The starting design, a 94-residue minibinder, had no clearly defined way of sitting on its target, a DUF4177 domain-containing protein from Clostridium. Every structure and outcome described here reflects a computed picture of the interface, not a laboratory measurement.

Target sequence: MNSEFRYKVLTVDNFLSLDNSLTIEEKLNKFGKDGWELVGIIQKQAQSLGNPSELNSDNIIFKKASFKLKSNDYQ

Starting binder sequence: SNLPKEDLRRIIAELSQPDANGKLDAEEAAEISRFFKAMAKRNPGKIDTAEVSRKLDALDRRIAVIAKEPAGGIDEEARRLILSLAQILLAAMN

Backbone model:
């Protein structure tokens, strides 16, 4: 199959603030209805000795299969 | 030479599925809109240009709205517009 993936990255804080009356499960299901699969969370404190990783905040990552046109002669 | 027709068939197949809403995001829909505009220019005598132009304008407006949403994917209106345009353009190329 020729699947490429698109990724969407939000801070965890931004994700939690979406539709603040919804539970986390309901928010995830809204994303899933639009085709976004949860990949995971990247934490800002992920570090290695001597070369710490610099993330400003925890990030939640989604992916979905990309639809790509095969023809390119219209560009 | 068959790639544009293949792409039109793939668009129709993708968006005809019962759970097609939300399968495309705004960037993918915008690429499809650019493709439709090019196909319309190549086949002016085979299409109702006023109808196609109106639908492309409506589609671009829906894409702009959808692009502002964090989880955004195409809605039912955008889906119907894309399907209609793809069917019109495929028929024009046959």
């Amino acid at each position: 199959m020729n699947s490429e993936f698109r990724y969407k990255v939000l801070t965890v804080d931004n994700f939690l603030s979406l539709d603040n009356s919804l539970t986390i499960e309901e928010k995830l299901n809204k994303f899933g209805k639009d085709g976004w699969e949860l990949v995971g969370i990247i934490q800002k404190q992920a570090q290695s000795l001597g070369n710490p990783s610099e993330l400003n905040s925890d990030n939640i990552i989604f992916k979905k299969a990309s639809f790509k046109l095969k023809s390119n002669d219209y560009q | 030479s068959n790639l544009p027709k293949e792409d039109l068939r793939r668009i129709i197949a993708e968006l005809s599925q019962p759970d097609a809403n939300g399968k495309l995001d705004a960037e993918e829909a915008a690429e499809i809109s650019r493709f439709f505009k090019a196909m319309a220019k190549r086949n002016p005598g085979k299409i109702d240009t006023a109808e196609v132009s109106r639908k492309l304008d409506a589609l671009d407006r829906r894409i702009a709205v959808i692009a502002k949403e964090p989880a955004g994917g195409i809605d039912e209106e955008a889906r119907r517009l894309i399907l209609s345009l793809a069917q019109i353009l495929l028929a024009a190329m046959n």

Each variant was built on the running best, initially the starting design, and compared with it. All changes were in the binder, and target residues are marked as such.

The first variant, I32E+G73K, placed charges in helix 2 and a loop, at positions with no assignable contacts. Predicted binding was weaker. There was still no reliable pose to explain why, and the starting design was kept.

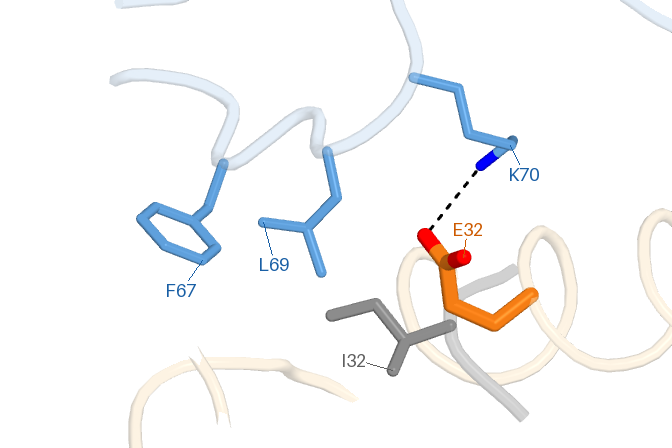
I32E near target F67, L69 and K70, with the old side chain gray, the new one orange and target residues blue. The close-ups each come from a single predicted structure, whose polar contacts are dashed; the discussion ignores those that don't recur across predictions.

P4H+G22I replaced a proline in helix 1 and a loop glycine, neither with a defined partner. Predicted binding was far stronger, and this became the running best. A clear pose emerged, with H4 hydrogen-bonded to target D73 and I22 against target M1, A65 and F67. Histidine supplied a polar group and isoleucine a nonpolar surface, and either may have helped settle the binder.

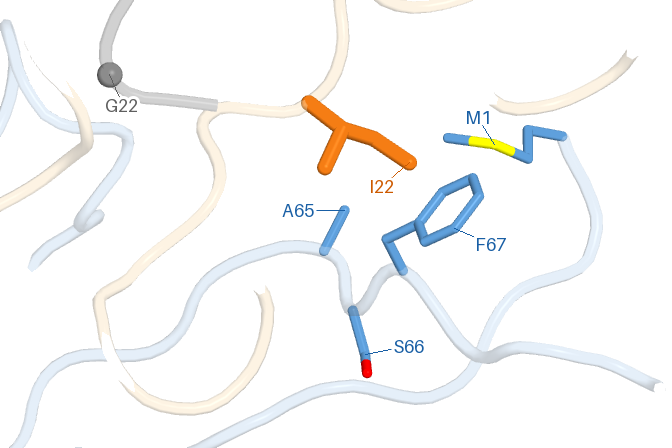
G22I with target M1, A65, S66 and F67, the old binder overlaid on the new pose.

R10E+E28V altered helices 1 and 2. R10 had touched target F67 and the like-charged K70, and hydrogen-bonded to the target K68 backbone. E28 had formed salt bridges with target R6 and K64 and hydrogen bonds to target S66 and the F67 backbone. The pair was computed to be unfavorable. Both new residues touched target F67, and E10 also met target N2, but their polar bonds were gone, probably outweighing any relief from charge repulsion.

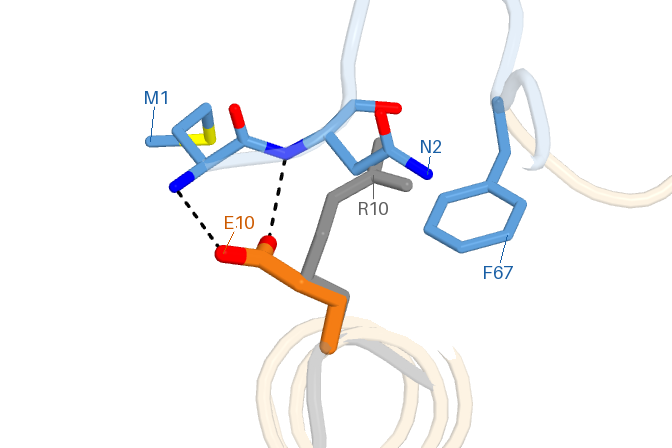
R10E with target M1, N2 and F67, the old binder overlaid on the new pose.

Next came D7F+E28D+A71Q. D7 in helix 1 had hydrogen-bonded to target S71 and the backbone of target K70 and S71, E28 had paired with target R6 and K64, and loop residue A71 had contacted target F31 and W36. Predicted binding was much weaker, and the pose became uncertain. Phenylalanine cannot make aspartate's hydrogen bonds, and the shorter acid at 28 may have lacked reach.

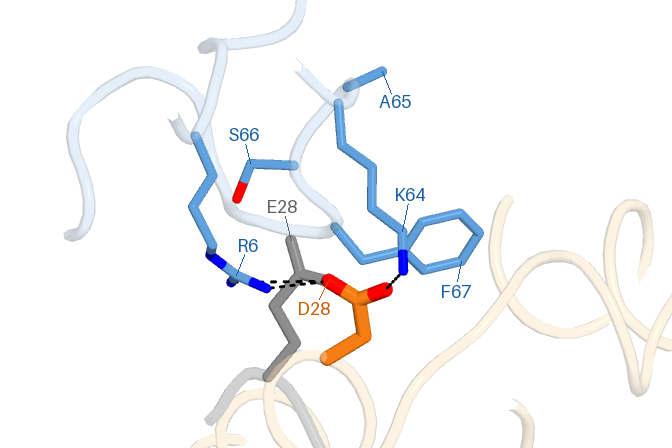
E28D with target R6, K64, A65, S66 and F67.

In L3H+A71G+G73S, the outgoing L3 of helix 1 had only grazed target K70 and S71. A71 had rested on target F31, and the backbones of A71 and G73 had bonded to target W36 and D34, respectively. The set was computed to be favorable and was carried forward. H3 lay against target K70 and S71, G71 kept the backbone bond, and S73 hydrogen-bonded to target D34. Fuller contact with the target's C-terminal loop may have helped, since binder R34 and F35 also gained contacts there.

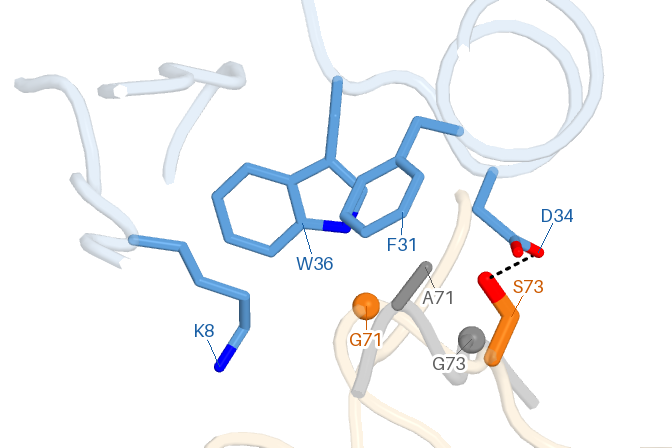
A71G and G73S with target K8, F31, D34 and W36.

D7F+F35A+P70M changed the aspartate bonded to target K70 and S71, a helix 2 ring lying on target L69, S71 and Y74, and a loop proline touching target L18. It was computed to be strongly unfavorable. No dependable pose remained, plausibly because hydrogen bonds and nonpolar packing to the same target loop were removed together.

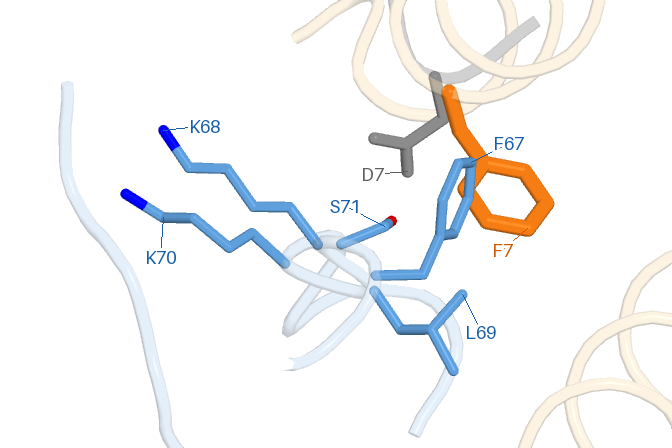
D7F with target F67, K68, L69, K70 and S71.

D7I+A38W replaced that same aspartate along with a small helix 2 residue touching target Y74. Predicted binding was far weaker. W38 still met target Y74, but I7 touched only target D73, while binder H3 and E6 lost their packing on target K70. Helix 1 probably depended on D7's hydrogen bonds to hold the loop alongside it.

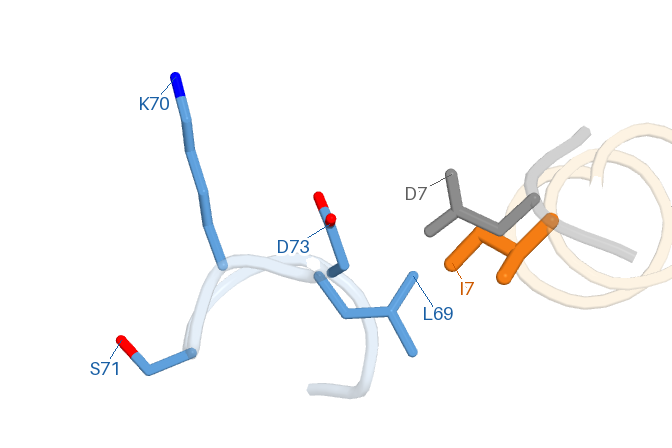
D7I with target L69, K70, S71 and D73.

Before I22A+E27Q, I22 had leaned on target F67, and E27 in helix 2 had formed a salt bridge with target R6. These changes were computed to be unfavorable. A22 made no consistent contact, and Q27 met target R6 with a hydrogen bond in place of the salt bridge. Less nonpolar cover, the lost charge or both could account for the result.

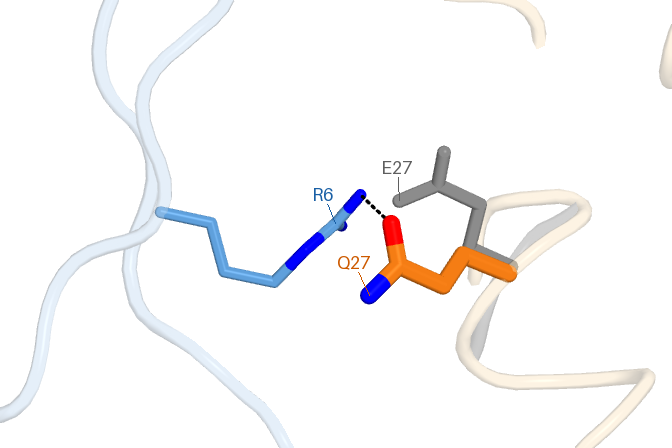
E27Q with target R6.

E6N+D25Y removed two acids: E6 in helix 1, paired with target K70, and loop residue D25, paired with target R6 and K64 beside target W36. Predicted binding became much weaker. The binder could no longer be placed reliably, suggesting that charge pairing at one or both sites helped to locate it.

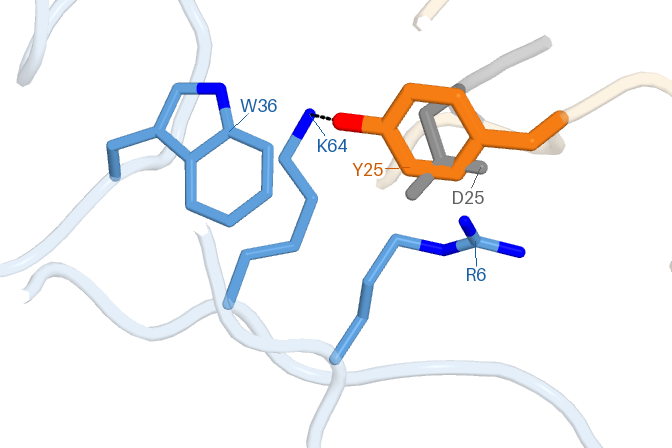
D25Y with target R6, W36 and K64.

E31Y+P70V involved a helix 2 glutamate that had touched target L69 and hydrogen-bonded to target Y74, and the proline on target L18. The variant had weaker predicted binding. Y31 lay against target L69 and N72, and V70 against target L10 and L18. Both position 31 and binder R34 lost contact with target Y74, which may explain the decline.

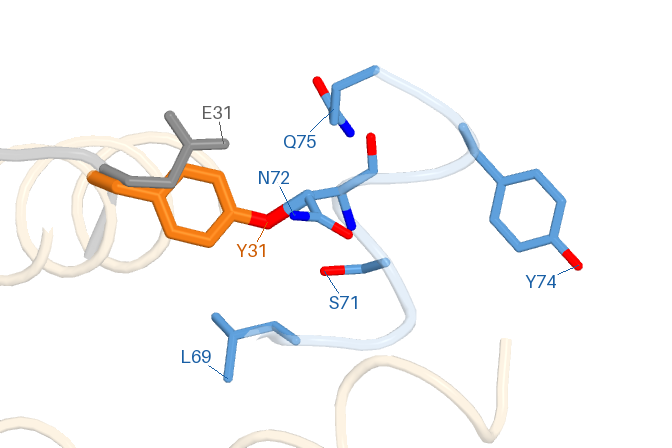
E31Y with target L69, S71, N72, Y74 and Q75.

R10Y+S73H put rings where R10 had bonded to the target K68 backbone and S73 to target D34. The combination was computed to be highly unfavorable. With no clear pose left, the cause was uncertain, though neither ring may have reproduced the earlier hydrogen-bond geometry.

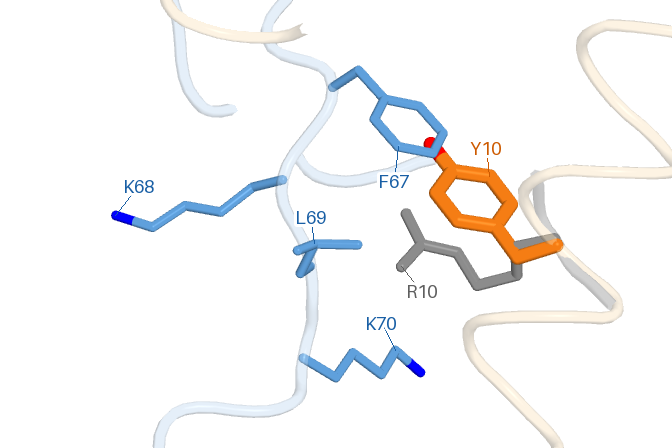
R10Y with target F67, K68, L69 and K70, the variant overlaid on the earlier pose.

In R42E+E69P, the helix 2 arginine had made a salt bridge to target D73 and bonded to its backbone. Loop residue E69 had paired with target K30 while lying near the like-charged target D19. Predicted binding was far weaker. Neither replacement kept a stable contact. An acid at 42 would be expected to repel target D73, and proline may also have constrained the binder loop.

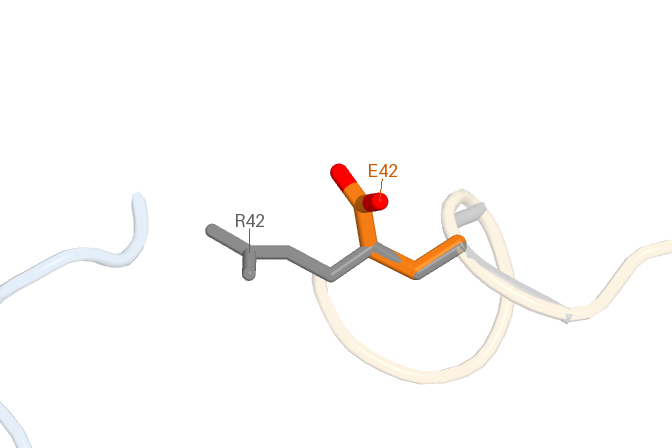
R42E, the old binder overlaid on the new pose, with no target residue near enough to draw.

L24V+G72R changed two loop residues, a leucine on target F67 and a glycine that just brushed target D34. Predicted binding was stronger, and both changes joined the running best. V24 and R72 made much the same contacts as their predecessors, so these did not explain the gain. The effect may have been indirect, as binder I11 now reached target L69 and the S73 backbone bonded to target D34.

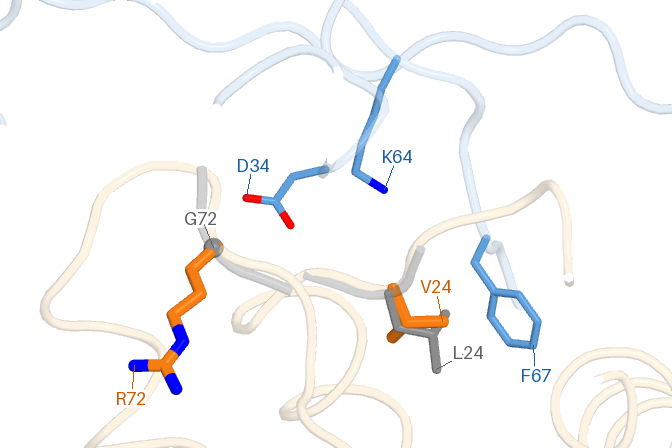
L24V and G72R with target D34, K64 and F67.

I11A+E14I+E31D followed. In helix 1, I11 had covered target F67 and L69 and E14 had touched target F67, while E31 in helix 2 had engaged target L69 and Y74. This set was computed to be very unfavorable. I14 stayed on target F67, but A11 scarcely reached its partners and D31 had no lasting contact. Shortening the side chains at 11 and 31 likely left the target loop poorly supported.

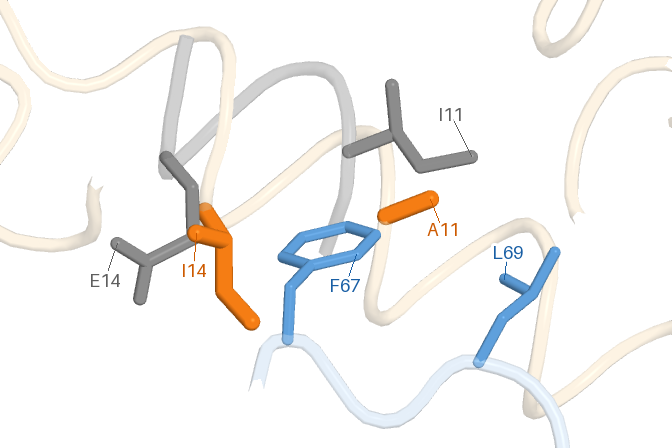
I11A and E14I with target F67 and L69.

D7F+K23L exchanged the aspartate holding target K70 and S71 and a loop lysine that had touched target D34 and bonded through its backbone to target K64. Much weaker binding was predicted, with no well-defined pose. Leucine could in principle keep a backbone bond, so the loss of D7 seemed the likelier cause, though it was not tested alone.

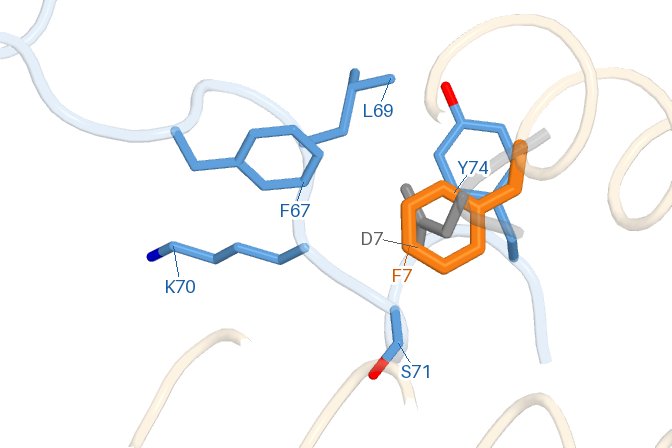
D7F with target F67, L69, K70, S71 and Y74.

I22V+E28T+R42S shortened the residue on target F67, the acid paired with target R6 and K64, and the arginine paired with target D73. It was computed to be strongly unfavorable. The pose shifted: V22 met target D34, G35 and K64, T28 touched only target F67, and S42 had no regular partner. Losing salt bridges at both ends of helix 2 probably let the binder slide.

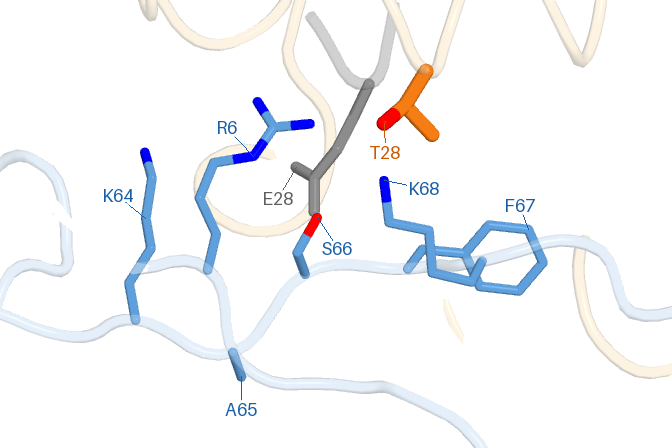
E28T with target R6, K64, A65, S66, F67 and K68.

With I11S+E28L+F35M, the contacts at stake were I11 on target F67 and L69, E28's salt bridges to target R6 and K64, and F35 on target L69 and Y74. Predicted binding was far weaker, and the placement was unresolved. Serine offers little nonpolar surface and leucine no charge, so packing and charge pairing may have suffered together.

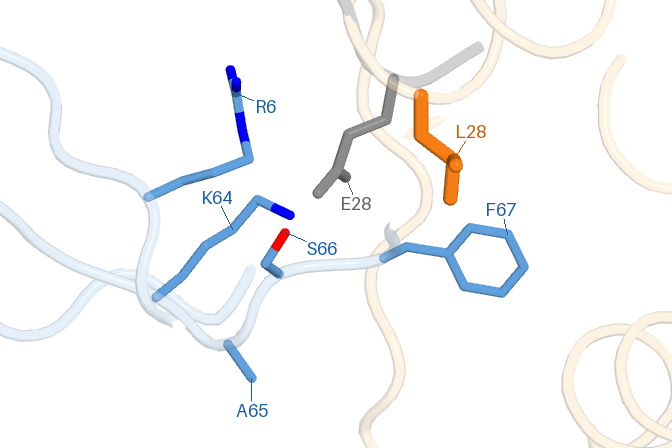
E28L with target R6, K64, A65, S66 and F67, the variant overlaid on the earlier pose.

R34T+F35W altered helix 2 neighbors that had both rested on target Y74, with F35 also on target L69. The pair was computed to be unfavorable. W35 kept both partners, T34 only skimmed target Y74, and binder H3 and E6 lost contact with target K70. The larger ring may have nudged the target loop, or threonine may have been too short to support it.

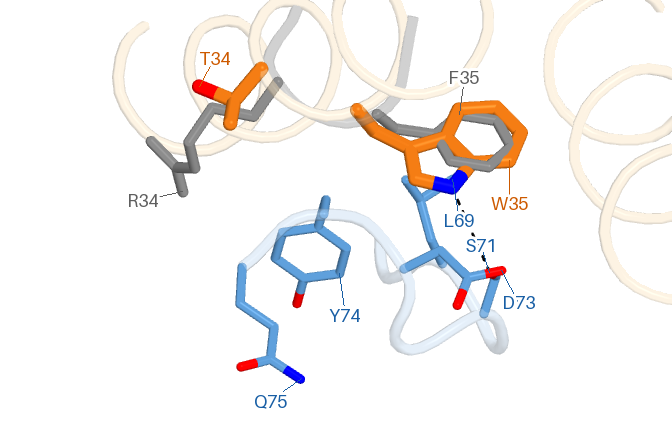
R34T and F35W with target L69, S71, D73, Y74 and Q75.

D7W+A38L enlarged the residue bonded to target K70 and S71 and the alanine against target Y74. Binding was predicted to be much weaker. W7 lay on target L69, N72 and Y74, L38 made no persistent contact, and binder H3, H4 and E6 lost interactions. As with isoleucine at 7, new packing apparently did not make up for the hydrogen bonds.

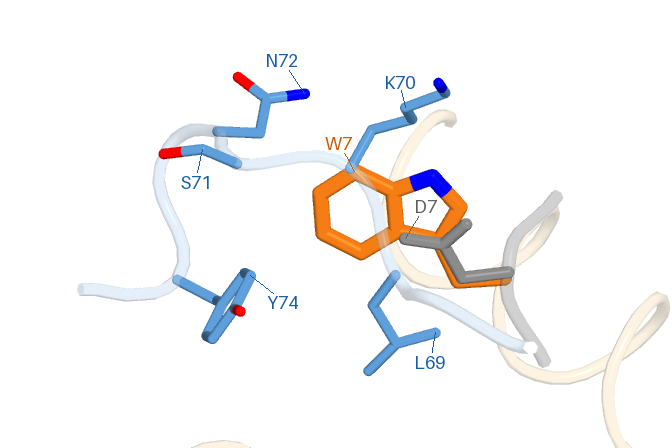
D7W with target L69, K70, S71, N72 and Y74.

The best design overall carried L3H+P4H+G22I+L24V+A71G+G72R+G73S. It had a confidently modelled interface and far stronger predicted binding than the start.

Final binder sequence: SNHHKEDLRRIIAELSQPDANIKVDAEEAAEISRFFKAMAKRNPGKIDTAEVSRKLDALDRRIAVIAKEPGRSIDEEARRLILSLAQILLAAMN

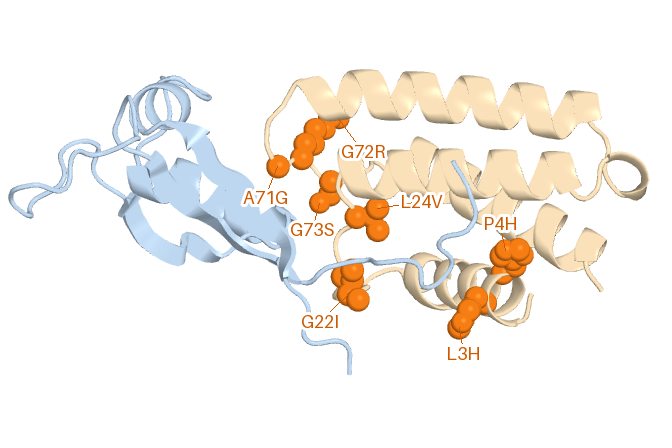
The final complex, with the target pale blue, the binder pale orange and side chains that differ from the start as orange spheres.

The predictions favored a binder that held the target's loop from F67 to Y74 with two helices, though changes always came in groups, so individual roles remained inferences. Nonpolar side chains at binder I11, L15, I22, V24 and I32 gathered around target F67, while F35 covered target L69 and Y74, with a small A38 nearby. Acids at binder D25, E27 and E28 complemented the basic patch of target R6 and K64.

Around this core, the favored polar groups were D7 against target K70 and S71, E6 against target K70, R10 at the target K68 backbone, a full-length E31 at target Y74, and H4 and R42 at target D73. Small loop residues at binder 71 and 73 suited hydrogen bonding to target W36 and D34. The predictions disfavored variants that put a hydrophobic residue at binder position 7, shortened or neutralized the interface acids, removed the positive charge at 42, or cut the side chains at 11 and 22 down to alanine.